Mutations in a nanobody against a Bacteroidales ABM domain-containing protein

The target is an ABM domain-containing protein from Bacteroidales, possibly one domain of it: MIRLNVFVRVNETNREKAIEAAKELTACSLKEEGCIAYDTFESSTRRDVFMICETWQNAEVLAAHEKTAHFAQYVGIIQELAEMKLEKFEF

The starting nanobody, numbered sequentially rather than by an antibody scheme: QLQLVESGGGLVQAGGSMRLSCAASGFGGYYHMGWHRQAPGKQRELVAKISALSTYYDDSVKGRFTISRDNTKNTVYLQMNSLKVEDTAVYYCAATRKTFDGDETYWGQGTQVTVSS

Predicted starting complex, target first:
């Protein structure tokens, strides 16, 4: 399985729009085959940071996820509005 | 690993058309993609960029060039119409994203476009 921790750092001006894009991304991603877990969490101590936590069955389904229309749309919005940092783990 | 490979350049007469392609491989996540160009003795300049929210064109190419993207192939295209001699340059594909440590930009090797009168 693959675990992704995707940290997003966003200024106050763009925060609402970036979180809304993350919510839409989450809703769409949960419908994908091989998506085991997907959710978005706000930091309780850092207003400018939230995190998307993802668990995928294997690398093949993760690669398919990255080719979906909703990935391009919503990750593209987040990447335009914010800075991202990804941590990837295999287990 | 991370690679951007341009293709489609060459020699064309003024008024002609040409299509450039740039294939990205080894990239995880989403990158904004675009085209820059560098004429002899000049600095590299942004020509066109495509993101999730918008497209951008330099004023010198607006209405003549069209950027497009195929996310399923991680490929960006530049359709160049009504070419002028001043469009002669090396054209570079770029992939950019914002990170916690600053912006990351990756460049292709460049493809020569030569417009003859």
């Amino acid at each position: 399985m693959i675990r992704l921790n995707v940290f997003v750092r966003v200024n106050e001006t763009n925060r609402e729009k970036a979180i809304e894009a993350a919510k839409e991304l989450t809703a769409c991603s949960l419908k994908e085959e091989g998506c085991i877990a997907y959710d978005t969490f706000e930091s309780s101590t850092r207003r400018d940071v939230f995190m998307i936590c993802e668990t995928w069955q294997n690398a093949e389904v993760l690669a398919a996820h990255e080719k979906t229309a909703h990935f391009a749309q919503y990750v593209g919005i987040i990447q335009e509005l914010a800075e991202m940092k990804l941590e990837k783990f295999e287990f | 690993q991370l690679q951007l490979v341009e293709s489609g350049g060459g020699l064309v007469q003024a008024g002609g058309s040409m299509r450039l392609s740039c294939a990205a491989s080894g990239f995880g996540g989403y990158y904004h993609m675009g085209w820059h160009r560098q004429a002899p003795g000049k600095q590299r300049e942004l020509v066109a960029k495509i993101s999730a929210l918008s497209t951008y064109y330099d004023d010198s190419v607006k209405g003549r060039f069209t950027i497009s993207r195929d996310n399923t192939k991680n490929t960006v295209y530049l359709q160049m119409n009504s070419l002028k001699v001043e469009d002669t340059a090396v054209y570079y594909c770029a992939a950019t994203r914002k990170t916690f440590d600053g912006d990351e930009t990756y460049w292709g090797q460049g493809t020569q476009v030569t417009v003859s009168s």

Every structure and outcome here comes from computational prediction, and none has been confirmed by experiment.

Trial 1. What happens when the starting nanobody takes G29P+S51H, in CDR1 and CDR2? Result: predicted affinity decreases sharply. Binder G29 only grazes target E66 and F71, while binder S51 hydrogen-bonds to target E80. The variant has no reliable pose from which to read new contacts. Proline may restrict the loop, or histidine may crowd the glutamate, but the two effects cannot be separated. The start remains the running best.

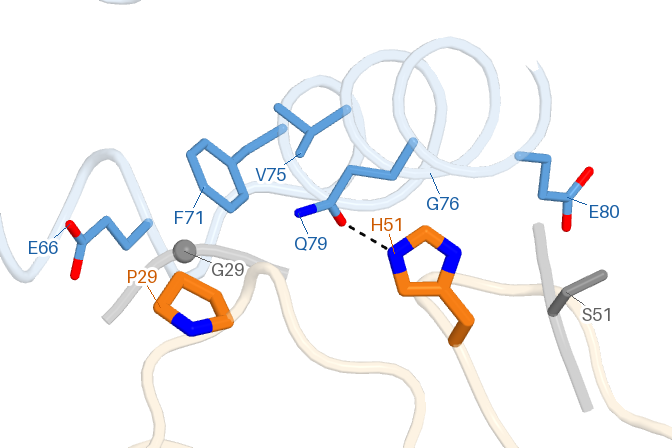
G29P+S51H near target E66, F71 and E80, with old side chains gray, new ones orange and target residues blue. Each close-up shows one of several predicted models, with close polar atoms joined by dashes; the text goes by what most predictions agree on, which may be fewer bonds.

Trial 2. How does CDR2 respond to A52K+L53I? Result: the variant is a far poorer predicted binder. Binder A52 and L53 originally rest against G76 and E80 on a target helix, and after the change the nanobody cannot be placed with confidence. Glycine lets a partner come very close to a helix, so a long, charged lysine may fit badly there, although the isoleucine could also contribute.

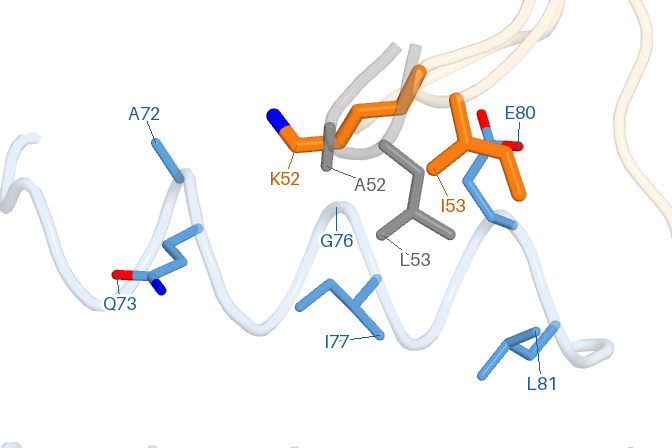
A52K+L53I beside target G76, I77, E80 and L81.

Trial 3. What does Y30W+H32I do in CDR1? Result: predicted affinity increases, and both mutations enter the running best. Binder Y30 touches target G76, whereas W30 spreads across target A72, V75, G76 and Q79. Binder H32 lies against target Q79 and E80, but I32 makes no lasting contact. The broad tryptophan ring plausibly covers the helix more fully, though removing the histidine may matter too.

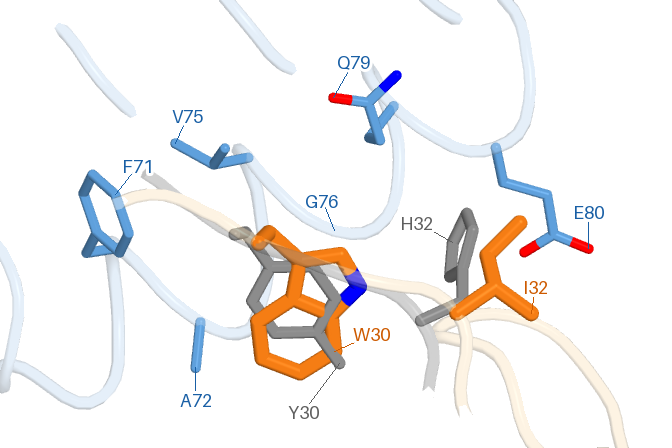
Y30W+H32I with target A72, V75, G76, Q79 and E80.

Trial 4. What follows from F100T in CDR3? Result: a large decrease in predicted affinity. Binder F100 nestles among F7, V8, R9, E83, M84 and K85 on two target strands, and its backbone hydrogen-bonds to R9. With threonine, no dependable pose emerges. A small polar side chain probably cannot replace an aromatic ring that spans both strands.

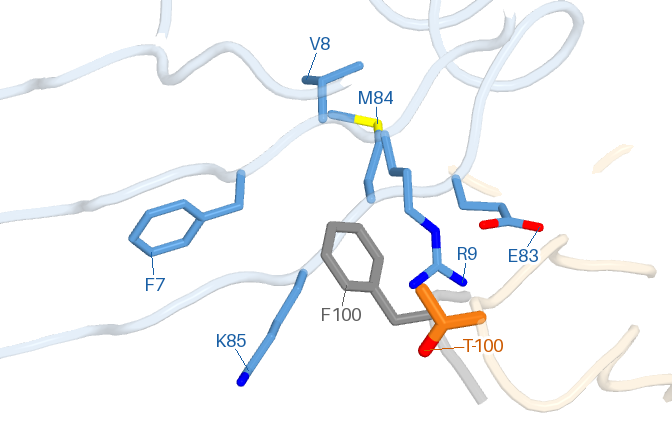
F100T, overlaid on the earlier design's pose, with target F7, V8, R9, E83, M84 and K85.

Trial 5. Suppose CDR2 carries A52Y+L53R: what then? Result: this is a poorer predicted binder. In the running best, binder A52 meets target G76, while binder L53 touches target E80 and L81 and hydrogen-bonds to E80 through its backbone. The variant's placement is uncertain. Added bulk at 52 and a charge in place of the nonpolar leucine are both possible causes.

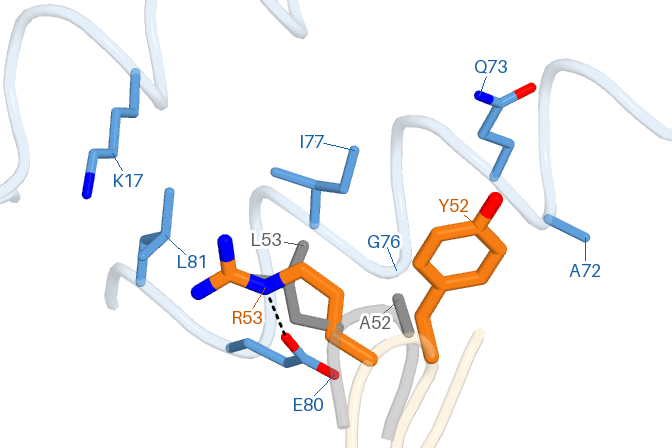
A52Y+L53R near target G76, I77, E80 and L81.

Trial 6. And what of A52L alone? Result: predicted affinity decreases steeply. The methyl group of binder A52 sits against target G76, and with leucine there the complex has no trustworthy arrangement. Both side chains are nonpolar, so the likely difficulty is size or shape at a point of close approach to the helix.

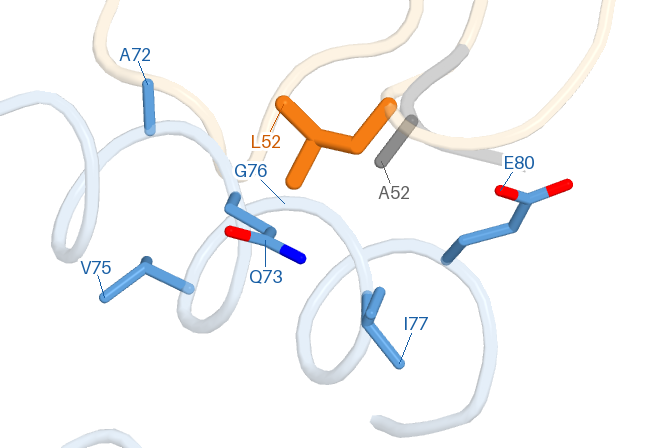
A52L, overlaid on the earlier design's pose, with target A72, G76, I77 and E80.

Trial 7. How does the same position take A52H? Result: the design is a poorer predicted binder. Binder H52 keeps the contact with target G76 and adds target A72. Meanwhile binder W30 loses target A72, G76 and Q79 and meets target M84 instead. The histidine appears to displace the tryptophan, so a contact gained by one loop may cost its neighbor more.

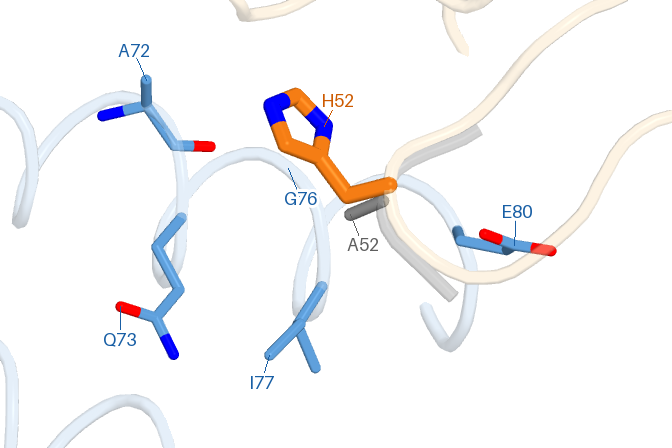
A52H beside target A72, Q73, G76 and I77.

Trial 8. What is the effect of S54N+T99K, in CDR2 and CDR3? Result: predicted affinity decreases greatly. Binder S54 only brushes target E80, and binder T99 lies at the fringe of target E83 and M84. The variant cannot be positioned reliably. Such faint original contacts do not explain so large a loss or show which mutation causes it.

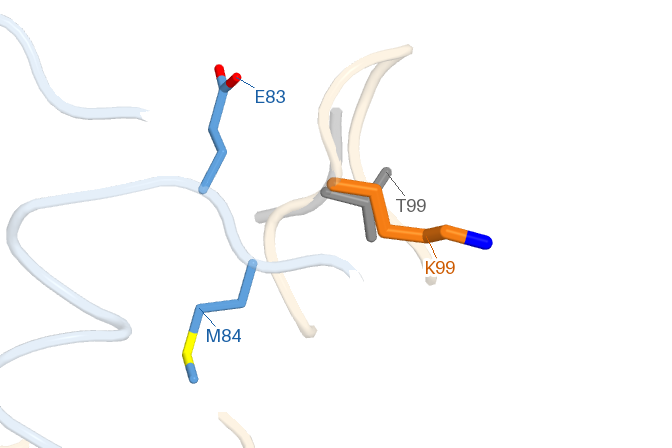
T99K with target E83 and M84.

Trial 9. What does W30Q do to the design? Result: predicted affinity is essentially unchanged, and the running best keeps W30. Binder Q30 holds on to target A72, V75 and G76 and trades target Q79 for F71. An aromatic ring therefore seems dispensable here, perhaps because glutamine can lie along much the same stretch of helix.

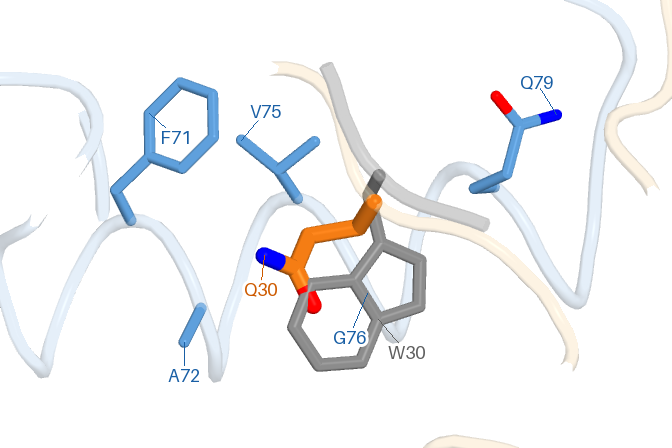
W30Q against target F71, A72, V75, G76 and Q79.

Trial 10. What happens when S51G removes a CDR2 side chain? Result: the variant is a better predicted binder and becomes the running best. Binder S51 hydrogen-bonds to target E80, which G51 hardly reaches. However, binder S54 now bonds to that glutamate through both its backbone and its side chain. The room or flexibility that glycine provides probably lets the loop settle around the carboxylate more favorably.

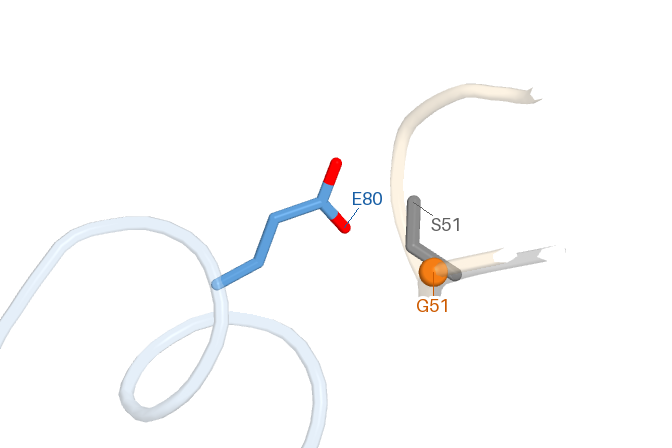
S51G beside target E80.

Trial 11. Where does G51R+S54L lead? Result: to a much poorer predicted binder, with no credible pose. Leucine lacks the hydroxyl that binder S54 offers target E80, and arginine puts a long side chain where binder G51 only skims that residue. Although its charge complements glutamate, arginine may simply have no room. Either mutation could account for the loss.

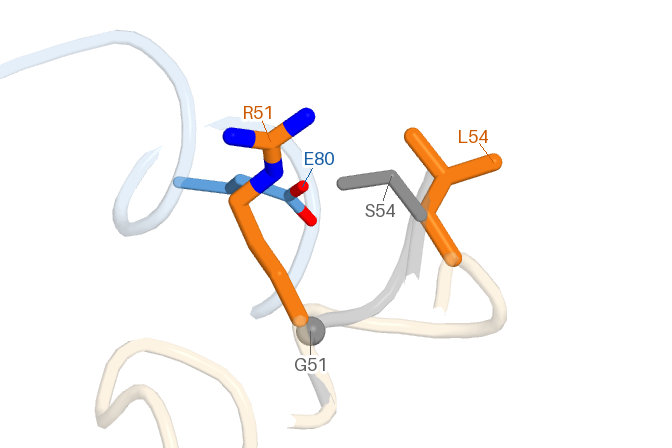
G51R+S54L, overlaid on the earlier design's pose, with target E80.

Trial 12. How does L53K fare in CDR2? Result: predicted affinity decreases. Binder L53 leans on target I77, E80 and L81. K53 retains the backbone hydrogen bond to target E80, but its packing shrinks to I77 alone. A branched, nonpolar leucine presumably suits this hydrophobic patch better than a flexible chain with a charged tip.

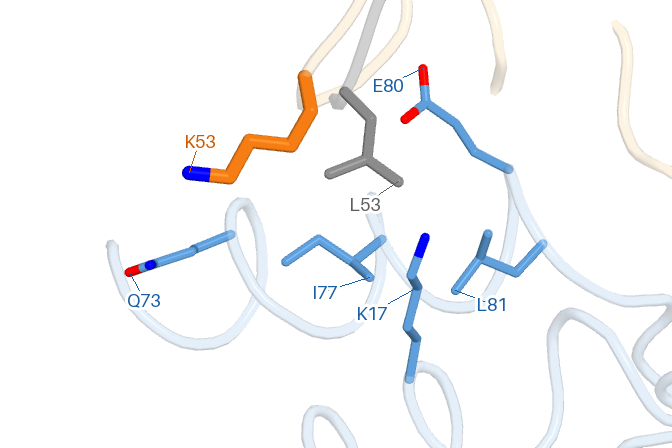
L53K near target I77, E80 and L81.

Trial 13. Turning to CDR3, what comes of K98L? Result: the nanobody is a far poorer predicted binder. Both residues use their backbone to hydrogen-bond with target Q79 and M84, and both touch target E83. Leucine adds contact with target A82, but loses lysine's packing against target E80 and its hydrogen bond to the E80 backbone. Carbonyls at the end of a helix welcome a positively charged donor, which may explain the preference for lysine.

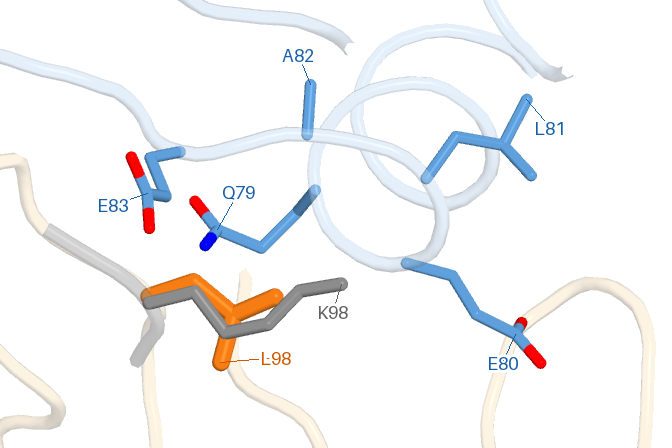
K98L with target Q79, E80, A82 and E83.

Trial 14. One residue along, what does T99G change? Result: predicted affinity stays about level, and T99 is retained. Binder T99 has only glancing contact with target E83 and M84, and G99 is similarly marginal to those residues and target R9. The threonine side chain seems to contribute little, despite lying between two closely engaged residues.

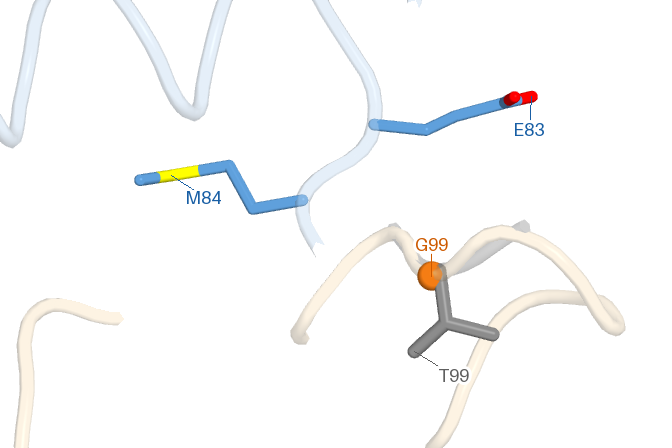
T99G beside target E83 and M84.

Trial 15. What about K98Q? Result: predicted affinity decreases. Binder Q98 preserves the backbone bonds to target Q79 and M84, and its side chain hydrogen-bonds to the backbone of target Q79, E80 and A82. Binder R97 also gains contact with target Q79. Yet lysine's charge and its packing against target E80 are gone, suggesting that additional neutral hydrogen bonds only partly replace them.

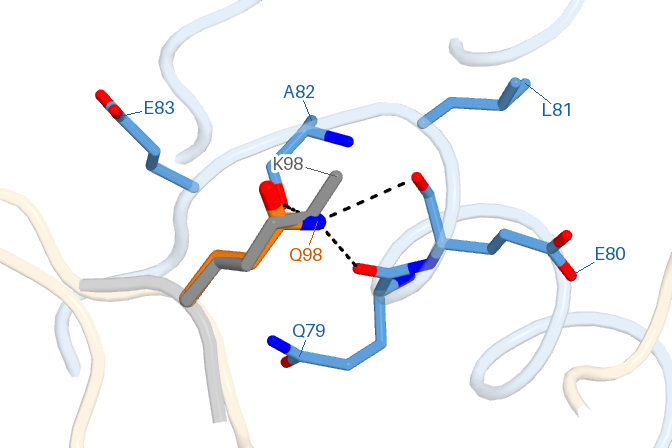
K98Q with target Q79, E80, A82 and E83.

Trial 16. How does the design respond to G28D+S54G, in CDR1 and CDR2? Result: it is a poorer predicted binder. Binder G28 grazes target E66, while D28 finds no consistent partner. Binder G54 loses both of serine's hydrogen bonds to target E80. New contacts from binder I32, R97 and K98 to target E80, Q79 and A82, respectively, do not compensate. The lost bonds are a plausible cause, but the aspartate may share responsibility.

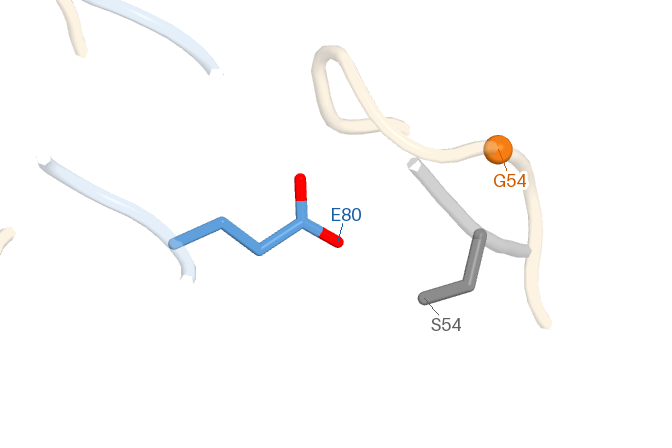
S54G beside target E80.

Trial 17. What if G51S+L53K restores one serine and adds a lysine? Result: predicted affinity decreases sharply. Binder S51 regains its hydrogen bond to target E80, and binder S54 loses both of its own. Binder K53 gives up leucine's packing and backbone bond, merely skirting target Q73 and E80. The loss exceeds that from L53K alone, supporting the idea that G51 helps arrange the loop around the glutamate.

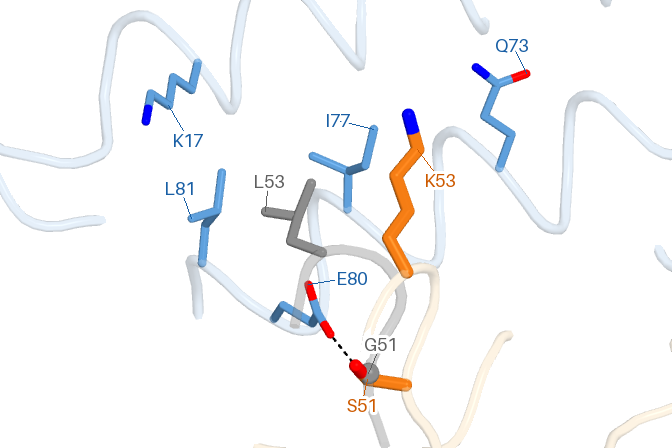
G51S+L53K near target Q73, I77, E80 and L81.

Trial 18. What does A52V+S54K do in CDR2? Result: this is a better predicted binder, and both mutations join the running best. Binder V52, like the alanine before it, touches target G76 and I77 and hydrogen-bonds to target E80 through its backbone. Binder K54 keeps the backbone bond to E80 but lacks serine's side-chain bond. These contacts do not explain the gain. Compact valine may fill the space more snugly, or lysine may complement the glutamate's charge, and neither is tested alone.

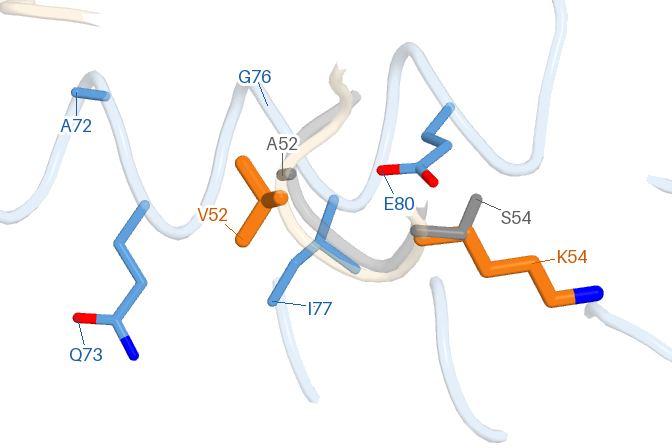
A52V+S54K with target G76, I77 and E80.

Trial 19. What is the outcome of G29P+K98N, in CDR1 and CDR3? Result: a far poorer predicted binder. Where binder G29 brushes target E66 and F71, P29 presses against target A72. Binder W30 exchanges target G76 for F71, and the binder's framework residue N71 loses target A72. Binder N98 keeps its backbone bonds, but its shorter side chain bonds to the backbone of target Q79 instead of E80, and packing against target E80 and A82 disappears. Either the CDR1 shift or the missing lysine could be responsible.

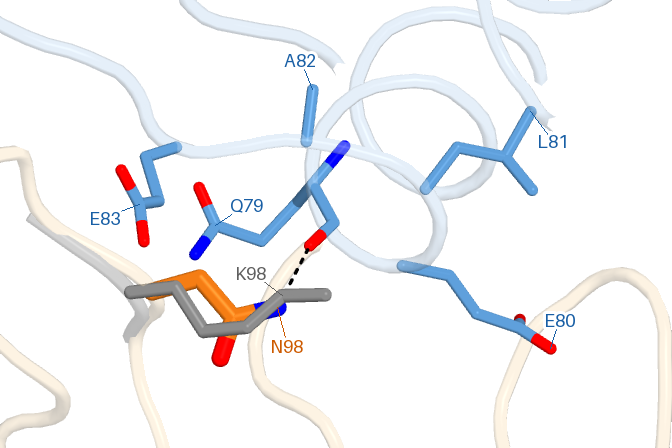
K98N with target Q79, E80, A82 and E83.

The overall best is the design from trial 18, which carries Y30W+H32I+S51G+A52V+S54K and is a far better predicted binder than the start, with a confidently modelled interface: QLQLVESGGGLVQAGGSMRLSCAASGFGGWYIMGWHRQAPGKQRELVAKIGVLKTYYDDSVKGRFTISRDNTKNTVYLQMNSLKVEDTAVYYCAATRKTFDGDETYWGQGTQVTVSS

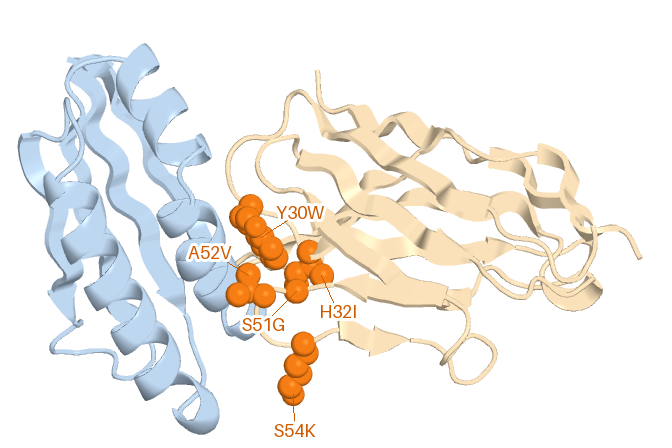
The final complex, with the target pale blue, the binder pale orange and side chains that differ from the start as orange spheres.

What, then, does this target want from a binder? The predictions favor CDR1 and CDR2 lying along the target helix from A72 to L81, with CDR3 engaging its end and the adjoining strands. In CDR3 they favor phenylalanine at binder position 100 to span the strands, and a long, positively charged lysine at 98 to reach the backbone of target E80. In CDR1, position 30 is served about equally by tryptophan or glutamine covering target A72, V75 and G76.

In CDR2, the predictions favor glycine at 51, a compact nonpolar residue at 52, and leucine at 53 against target I77 and L81, with the backbone of binder residues 52 to 54 hydrogen-bonding to target E80. Serine or lysine at 54 supports that arrangement, and V52 with K54 is the preferred pair.

The predictions disfavor leucine or histidine at binder position 52, lysine at 53, the neutral replacements tried at 98, and threonine at 100. Proline at 29 and bulky residues at 51 also deserve caution, although they appear only in combination with other mutations.